# Mutating a nanobody against a bacterial GIY-YIG domain-containing protein

Target sequence: MYFIYLLRCSDNSLYCGQTKNLKRRIKEHNSNDSKSKYTRARRPVKLVYFEKYKTINKALKREFEIKKMTKGKKEELIINLQNNLNHL

Starting nanobody, numbered sequentially along its chain: EVQLVESGGGVVQPGGSLRLSCAASGFTSGPNQMYWYRQAAGIERELIASISLGGIPWYVDSVKGRFTISRDNSENTMYLQMNSLRAEDTGLYYCAALRQRGWDNSTYWGQGTLVTVSS

All structures and binding outcomes here are computed rather than measured.

## Q100T and W103L

What happens when Q100T and W103L shrink two side chains in the binder's CDR3?

Predicted binding is about unchanged, so the starting design remains the incumbent. Binder Q100 lies against target K46 and hydrogen-bonds to the backbone of target L47, whereas T100 only grazes K46. Binder W103 rests on target L22, K23, I26 and L47, whereas L103 merely brushes target N83 and L85. The contacts do not explain why these losses cost so little.

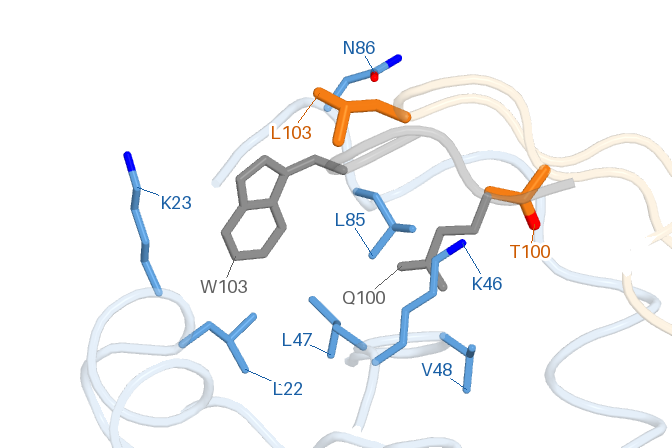
W103L and Q100T near target L22, K23, K46 and L47, with old side chains gray, new ones orange and target residues blue. Dashes in these pictures mark polar contacts in a single prediction; the description keeps to bonds found in a majority of the models.

## I51D

How does the binder respond to I51D in CDR2?

The mutant is far less likely to bind, by the model. Binder I51 has no steady target contact, yet the mutant cannot be placed confidently. Isoleucine here usually packs into the nanobody's own fold, which a charge may disturb.

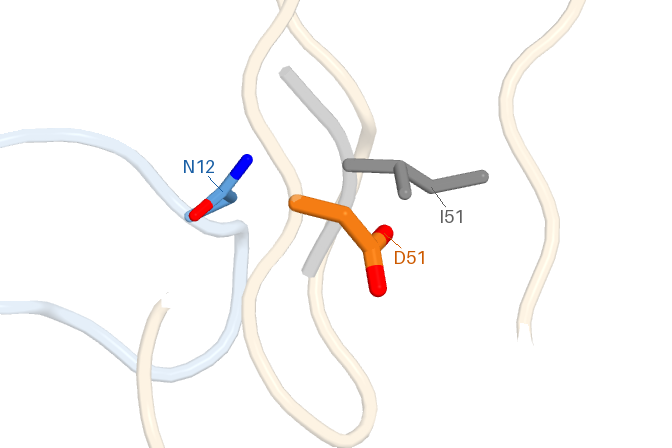
I51D, with target N12.

## L98D

What does L98D do in CDR3?

It brings a large predicted loss. Binder L98 sits against target Q82, and with aspartate no reliable pose emerges. A plausible cause is the cost of shielding a carboxylate from water where a hydrophobic side chain fits.

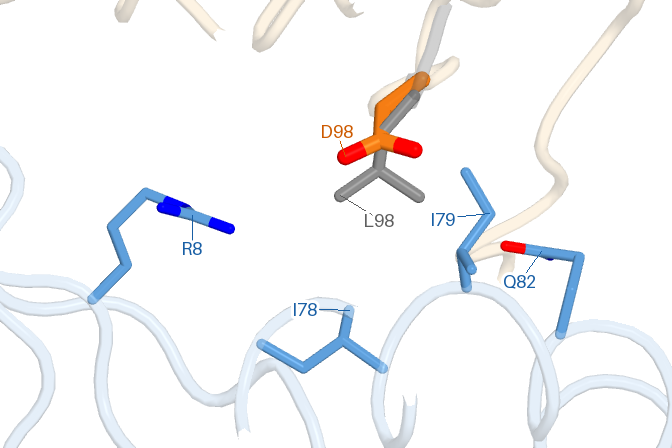
L98D laid onto the earlier design's pose, with target R8, I78, I79 and Q82.

## Q33Y and Q100Y

How do two tyrosines, Q33Y in CDR1 and Q100Y in CDR3, fare?

They are expected to reduce affinity sharply. Binder Q33 leans on target R8 and hydrogen-bonds to target N12, while binder Q100 bonds to the target backbone. The mutant has no dependable pose. The rings may be too bulky to reproduce these bonds, though either mutation could be responsible.

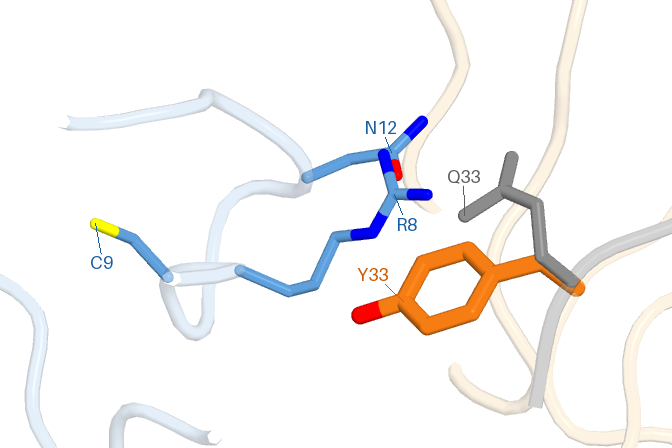
Q33Y, with target R8, C9 and N12.

## S50F and W103F

What follows from S50F in CDR2 together with W103F in CDR3?

The pair is predicted to weaken binding, and the mutant's placement is uncertain. Binder S50 has no steady target contact, while W103 covers the patch around target L22 and I26. Phenylalanine keeps position 103 aromatic but greatly enlarges position 50, so crowding there is a reasonable, unproven suspicion.

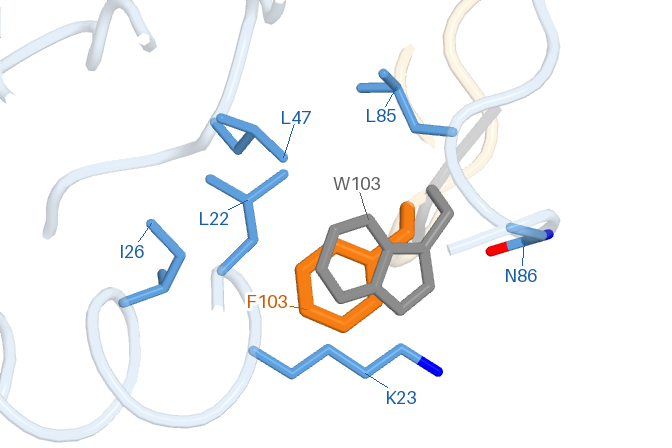
W103F, with target L22, K23, I26 and L47.

## N32D

What is the effect of N32D in CDR1?

It gives a predicted gain, and the mutant becomes the incumbent. Binder N32 only skims target K46, whereas D32 forms a salt bridge with it. Aspartate is nearly the same size as asparagine, so the benefit probably comes from complementary charge. Elsewhere, binder W103 picks up target L88, and binder T107 gains a hydrogen bond to the backbone of target I79.

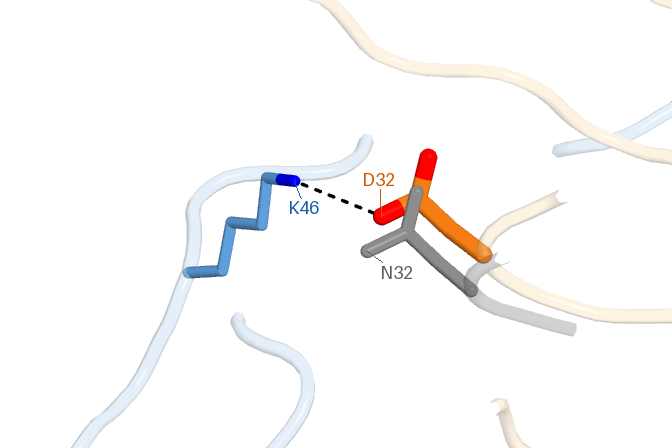
N32D, with target K46.

## Y35D and D104R

How does Y35D in CDR1 combine with D104R in CDR3?

Binding is predicted to weaken greatly, with no trustworthy pose. Binder Y35 hydrogen-bonds to target E75 and lies against both it and I79 on a target helix, while binder D104 scarcely reaches target L85 and N86. Removing the ring and placing an acid near E75 seems the likelier cause, but the effects are not separated.

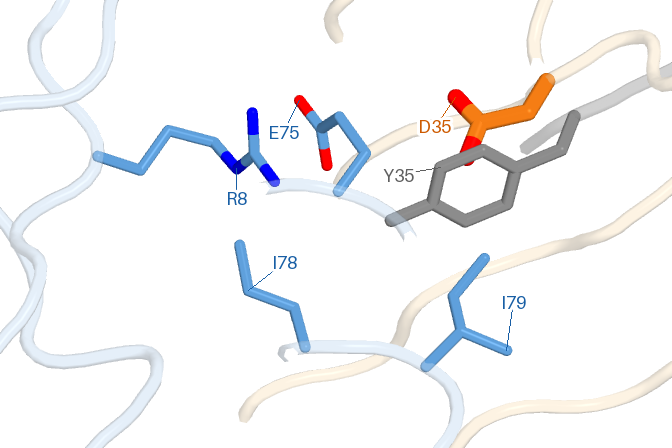
Y35D, with target R8, E75, I78 and I79.

## D32Y and S50Y

What do D32Y in CDR1 and S50Y in CDR2 do together?

They leave the nanobody much less likely to bind, by the model, and its pose unresolved. Tyrosine cannot keep the salt bridge from binder D32 to target K46. Binder S50 lightly touches target N12, K71 and E75, so a ring there may also lack room.

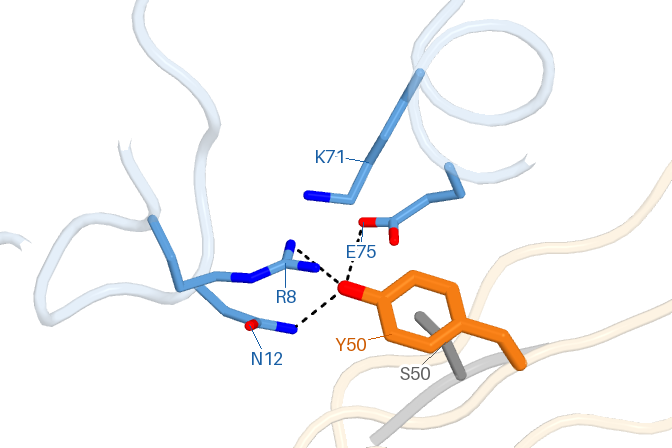
S50Y, with target R8, N12, K71 and E75.

## I51L and S106A

Where do I51L in CDR2 and S106A in CDR3 leave the design?

Expected affinity stays about level, and the incumbent stands. Faint contacts from binder I51 to target N12 and from binder S106 to target Q82 disappear. So do binder Q100's backbone hydrogen bond and the packing of binder W103 on target K23 and binder W109 on target I79, without evident cost. Tolerance of leucine but not aspartate suggests that position 51 needs to be hydrophobic.

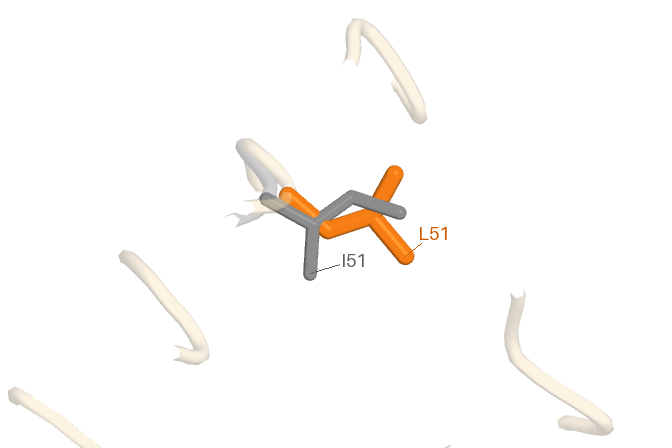
I51L, with no target residue close enough to draw.

## Y35R and Q100M

What results from Y35R in CDR1 with Q100M in CDR3?

The result is a large predicted loss, with no convincing pose. Arginine might seem a partner for target E75, but it gives up the ring lying on target E75 and I79. Methionine cannot make binder Q100's side-chain hydrogen bond to the backbone of target L47. Either change may contribute.

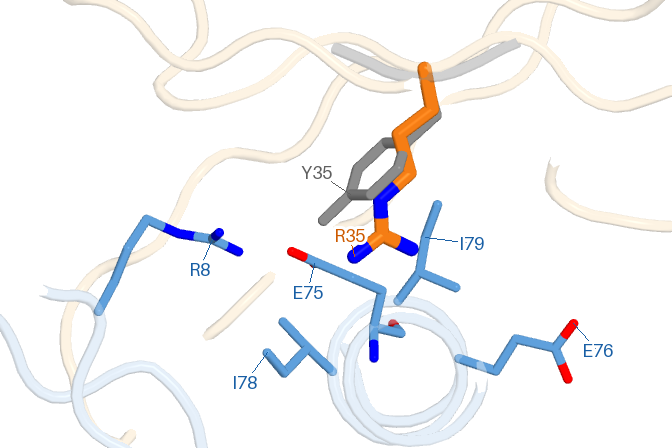
Y35R laid onto the earlier design's pose, with target R8, E75, E76 and I79.

## Y35K and W58Y

How about Y35K in CDR1 with W58Y in CDR2?

This pair is expected to reduce affinity greatly, and the complex is poorly defined. Lysine removes binder Y35's ring from the target helix, while tyrosine shrinks the surface that binder W58 offers to target K71 and G72. A positive charge near target E75 apparently cannot make up for the altered packing.

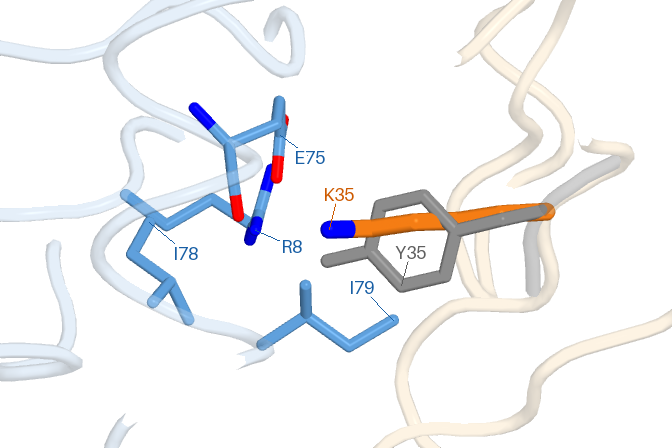
Y35K laid onto the earlier design's pose, with target R8, E75, I78 and I79.

## Q33Y and Q100A

What if Q33Y is paired with Q100A?

By the model, the mutant is far less likely to bind, and it finds no settled pose. It replaces the binder amides that bond to target N12 and the backbone of target L47. Since Q33Y fares badly with either a large or a small residue at 100, suspicion falls on position 33, though it is never mutated alone.

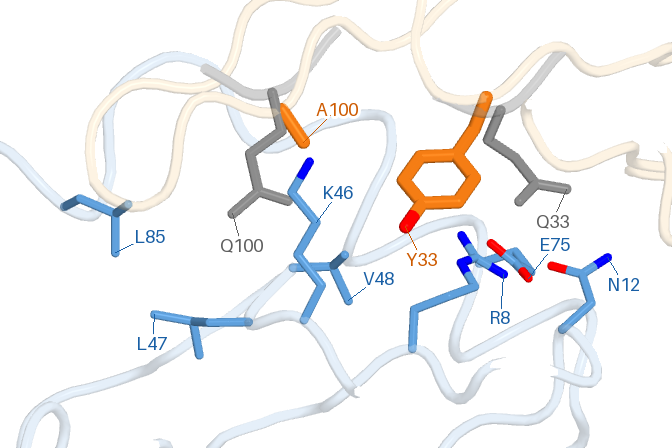
Q33Y and Q100A, with target R8, N12, K46, L47 and V48.

## Y35E and D104I

What comes of Y35E in CDR1 and D104I in CDR3?

A steep predicted loss follows, without a credible pose. Binder D104 has only glancing contacts, whereas glutamate at 35 removes the ring and may repel target E75. Charges of both signs at 35 accompany large losses, which suggests that the tyrosine itself matters, although each mutant carries a second mutation.

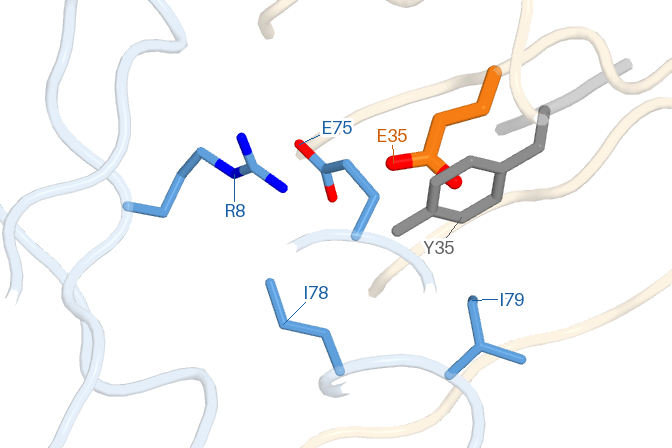
Y35E, with target R8, E75, I78 and I79.

## D32N and Q100T

How does the incumbent take D32N in CDR1 and Q100T in CDR3?

These mutations are predicted to weaken binding. The salt bridge from binder D32 to target K46 dwindles to a light touch. Binder T100 keeps neither Q100's bond to the backbone of target L47 nor its contact with target V48. Given the earlier gain from N32D alone, the missing charge is the likelier cause.

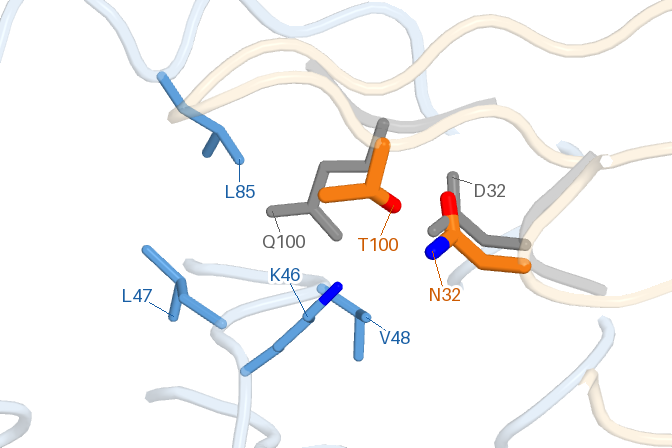
Q100T and D32N, with target K46, L47, V48 and L85.

## Q100V and T107S

What changes with Q100V and T107S, both in CDR3?

The pair is expected to enhance affinity, and both join D32 in the incumbent. Binder V100 trades glutamine's contacts with target L47 and V48 for packing against target K46, perhaps along the lysine's hydrocarbon stem. Binder S107, like threonine, touches target I79 and hydrogen-bonds to its backbone. The visible change is at 100, but neither mutation can take sole credit.

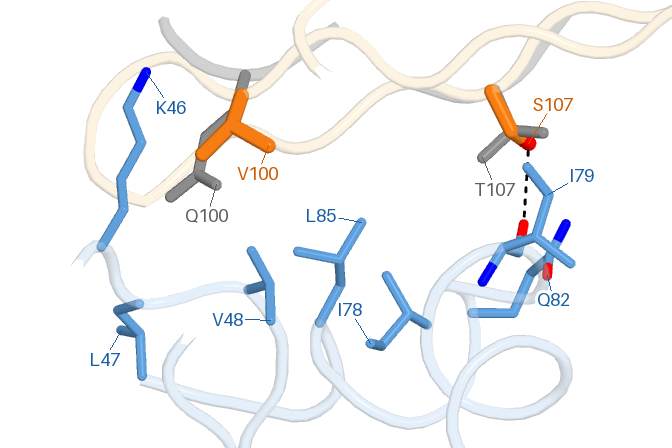
Q100V and T107S, with target K46, L47, V48 and I79.

## S52L

What does S52L in CDR2 do?

It makes no appreciable difference to predicted binding and is not kept. Binder S52 touches target N12, and L52 reaches target R8 as well. Binder L47 gains contact with target G72, and binder S50 bonds to N12, but binder I56 stops packing against N12. These changes may roughly cancel.

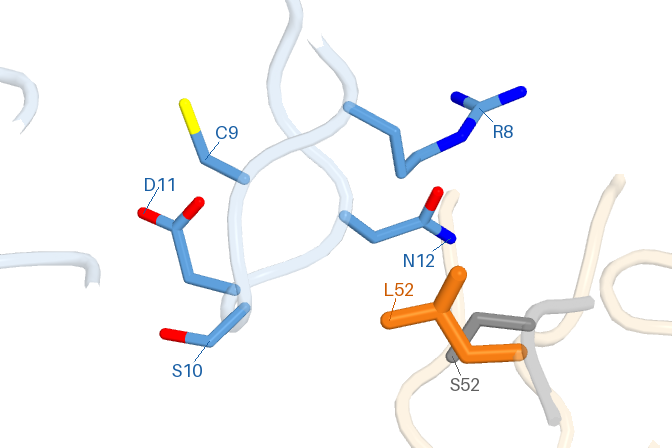
S52L, with target R8, C9, S10, D11 and N12.

## I56H

How does I56H in CDR2 compare?

The mutant is about as likely to bind, by the model, so the incumbent stays. Binder H56 retains isoleucine's contact with target D11 and the backbone hydrogen bond to target N12. It swaps packing on N12 for a bond to the backbone of target S10, apparently an even trade.

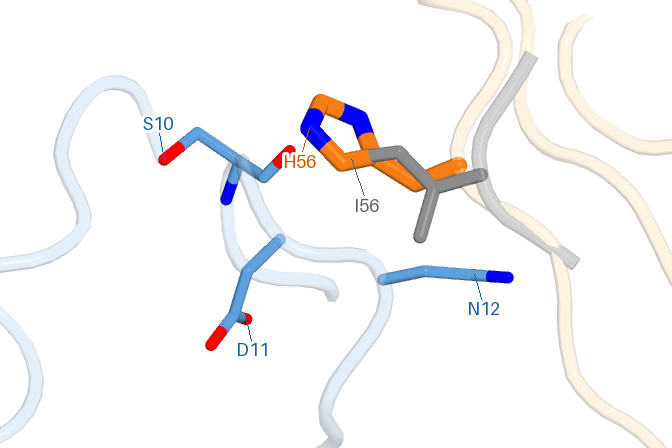
I56H, with target S10, D11 and N12.

## S52L and W103F

What happens when S52L in CDR2 accompanies W103F in CDR3?

Together they are predicted to strengthen binding, and the mutant becomes the incumbent. Binder L52 adds target R8, with the same neighboring changes as before. In the previous incumbent, binder W103 rests only on target K23 and L47, whereas F103 also reaches target L22, I26 and L88. The smaller ring may fit this largely hydrophobic patch better. As S52L alone is neutral, the gain appears to need W103F, either by itself or in combination.

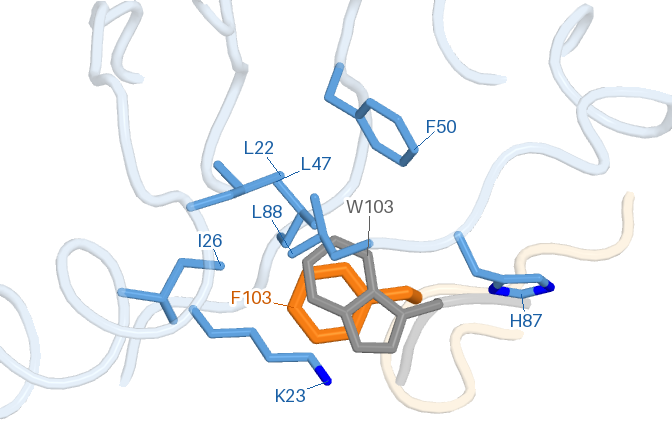
W103F, with target L22, K23, I26, L47 and L88.

## N32D, S52L, Q100V, W103F and T107S together

The best design overall carries these five mutations: EVQLVESGGGVVQPGGSLRLSCAASGFTSGPDQMYWYRQAAGIERELIASILLGGIPWYVDSVKGRFTISRDNSENTMYLQMNSLRAEDTGLYYCAALRVRGFDNSSYWGQGTLVTVSS

It is far more likely to bind than the starting nanobody, by the model, and its predicted interface is moderately confident.

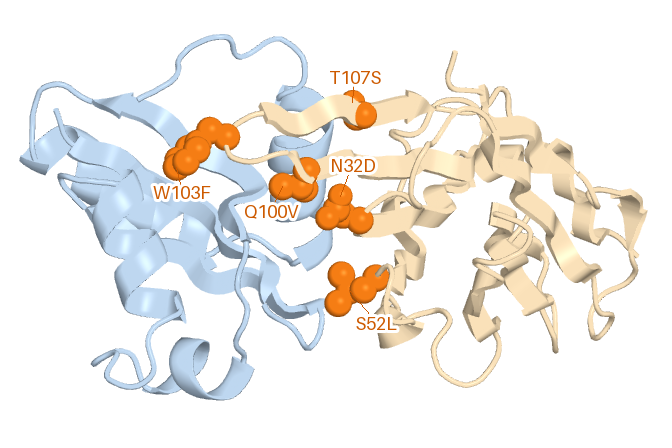
The whole final complex, with the target pale blue, the binder pale orange and side chains that differ from the start as orange spheres.

## What this target wants from a binder

The predictions favor an acid at binder position 32, paired with target K46, the only gain traced to a single mutation. They also favor phenylalanine at 103 against the patch around target L22, I26 and L47, and valine at 100 with serine at 107, though these come from paired mutations.

Along the target helix, the favored design keeps binder Y35 on target E75 and I79, hydrophobic binder L98 on target I78, and binder S107 and W109 on I79. Binder framework residues help, with L47 against target G72 and E75, and R45 in a salt bridge with target E76. Binder Q33 supplies an amide for hydrogen bonds to target R8 and N12. Nearby, binder position 52 accepts serine or leucine, and 56 accepts isoleucine or histidine.

In the binder, the predictions argue against aspartate at 51 or 98. Less directly, since the evidence comes from double mutants, they also disfavor a charge at 35, tyrosine at 33 and aromatic bulk at 50.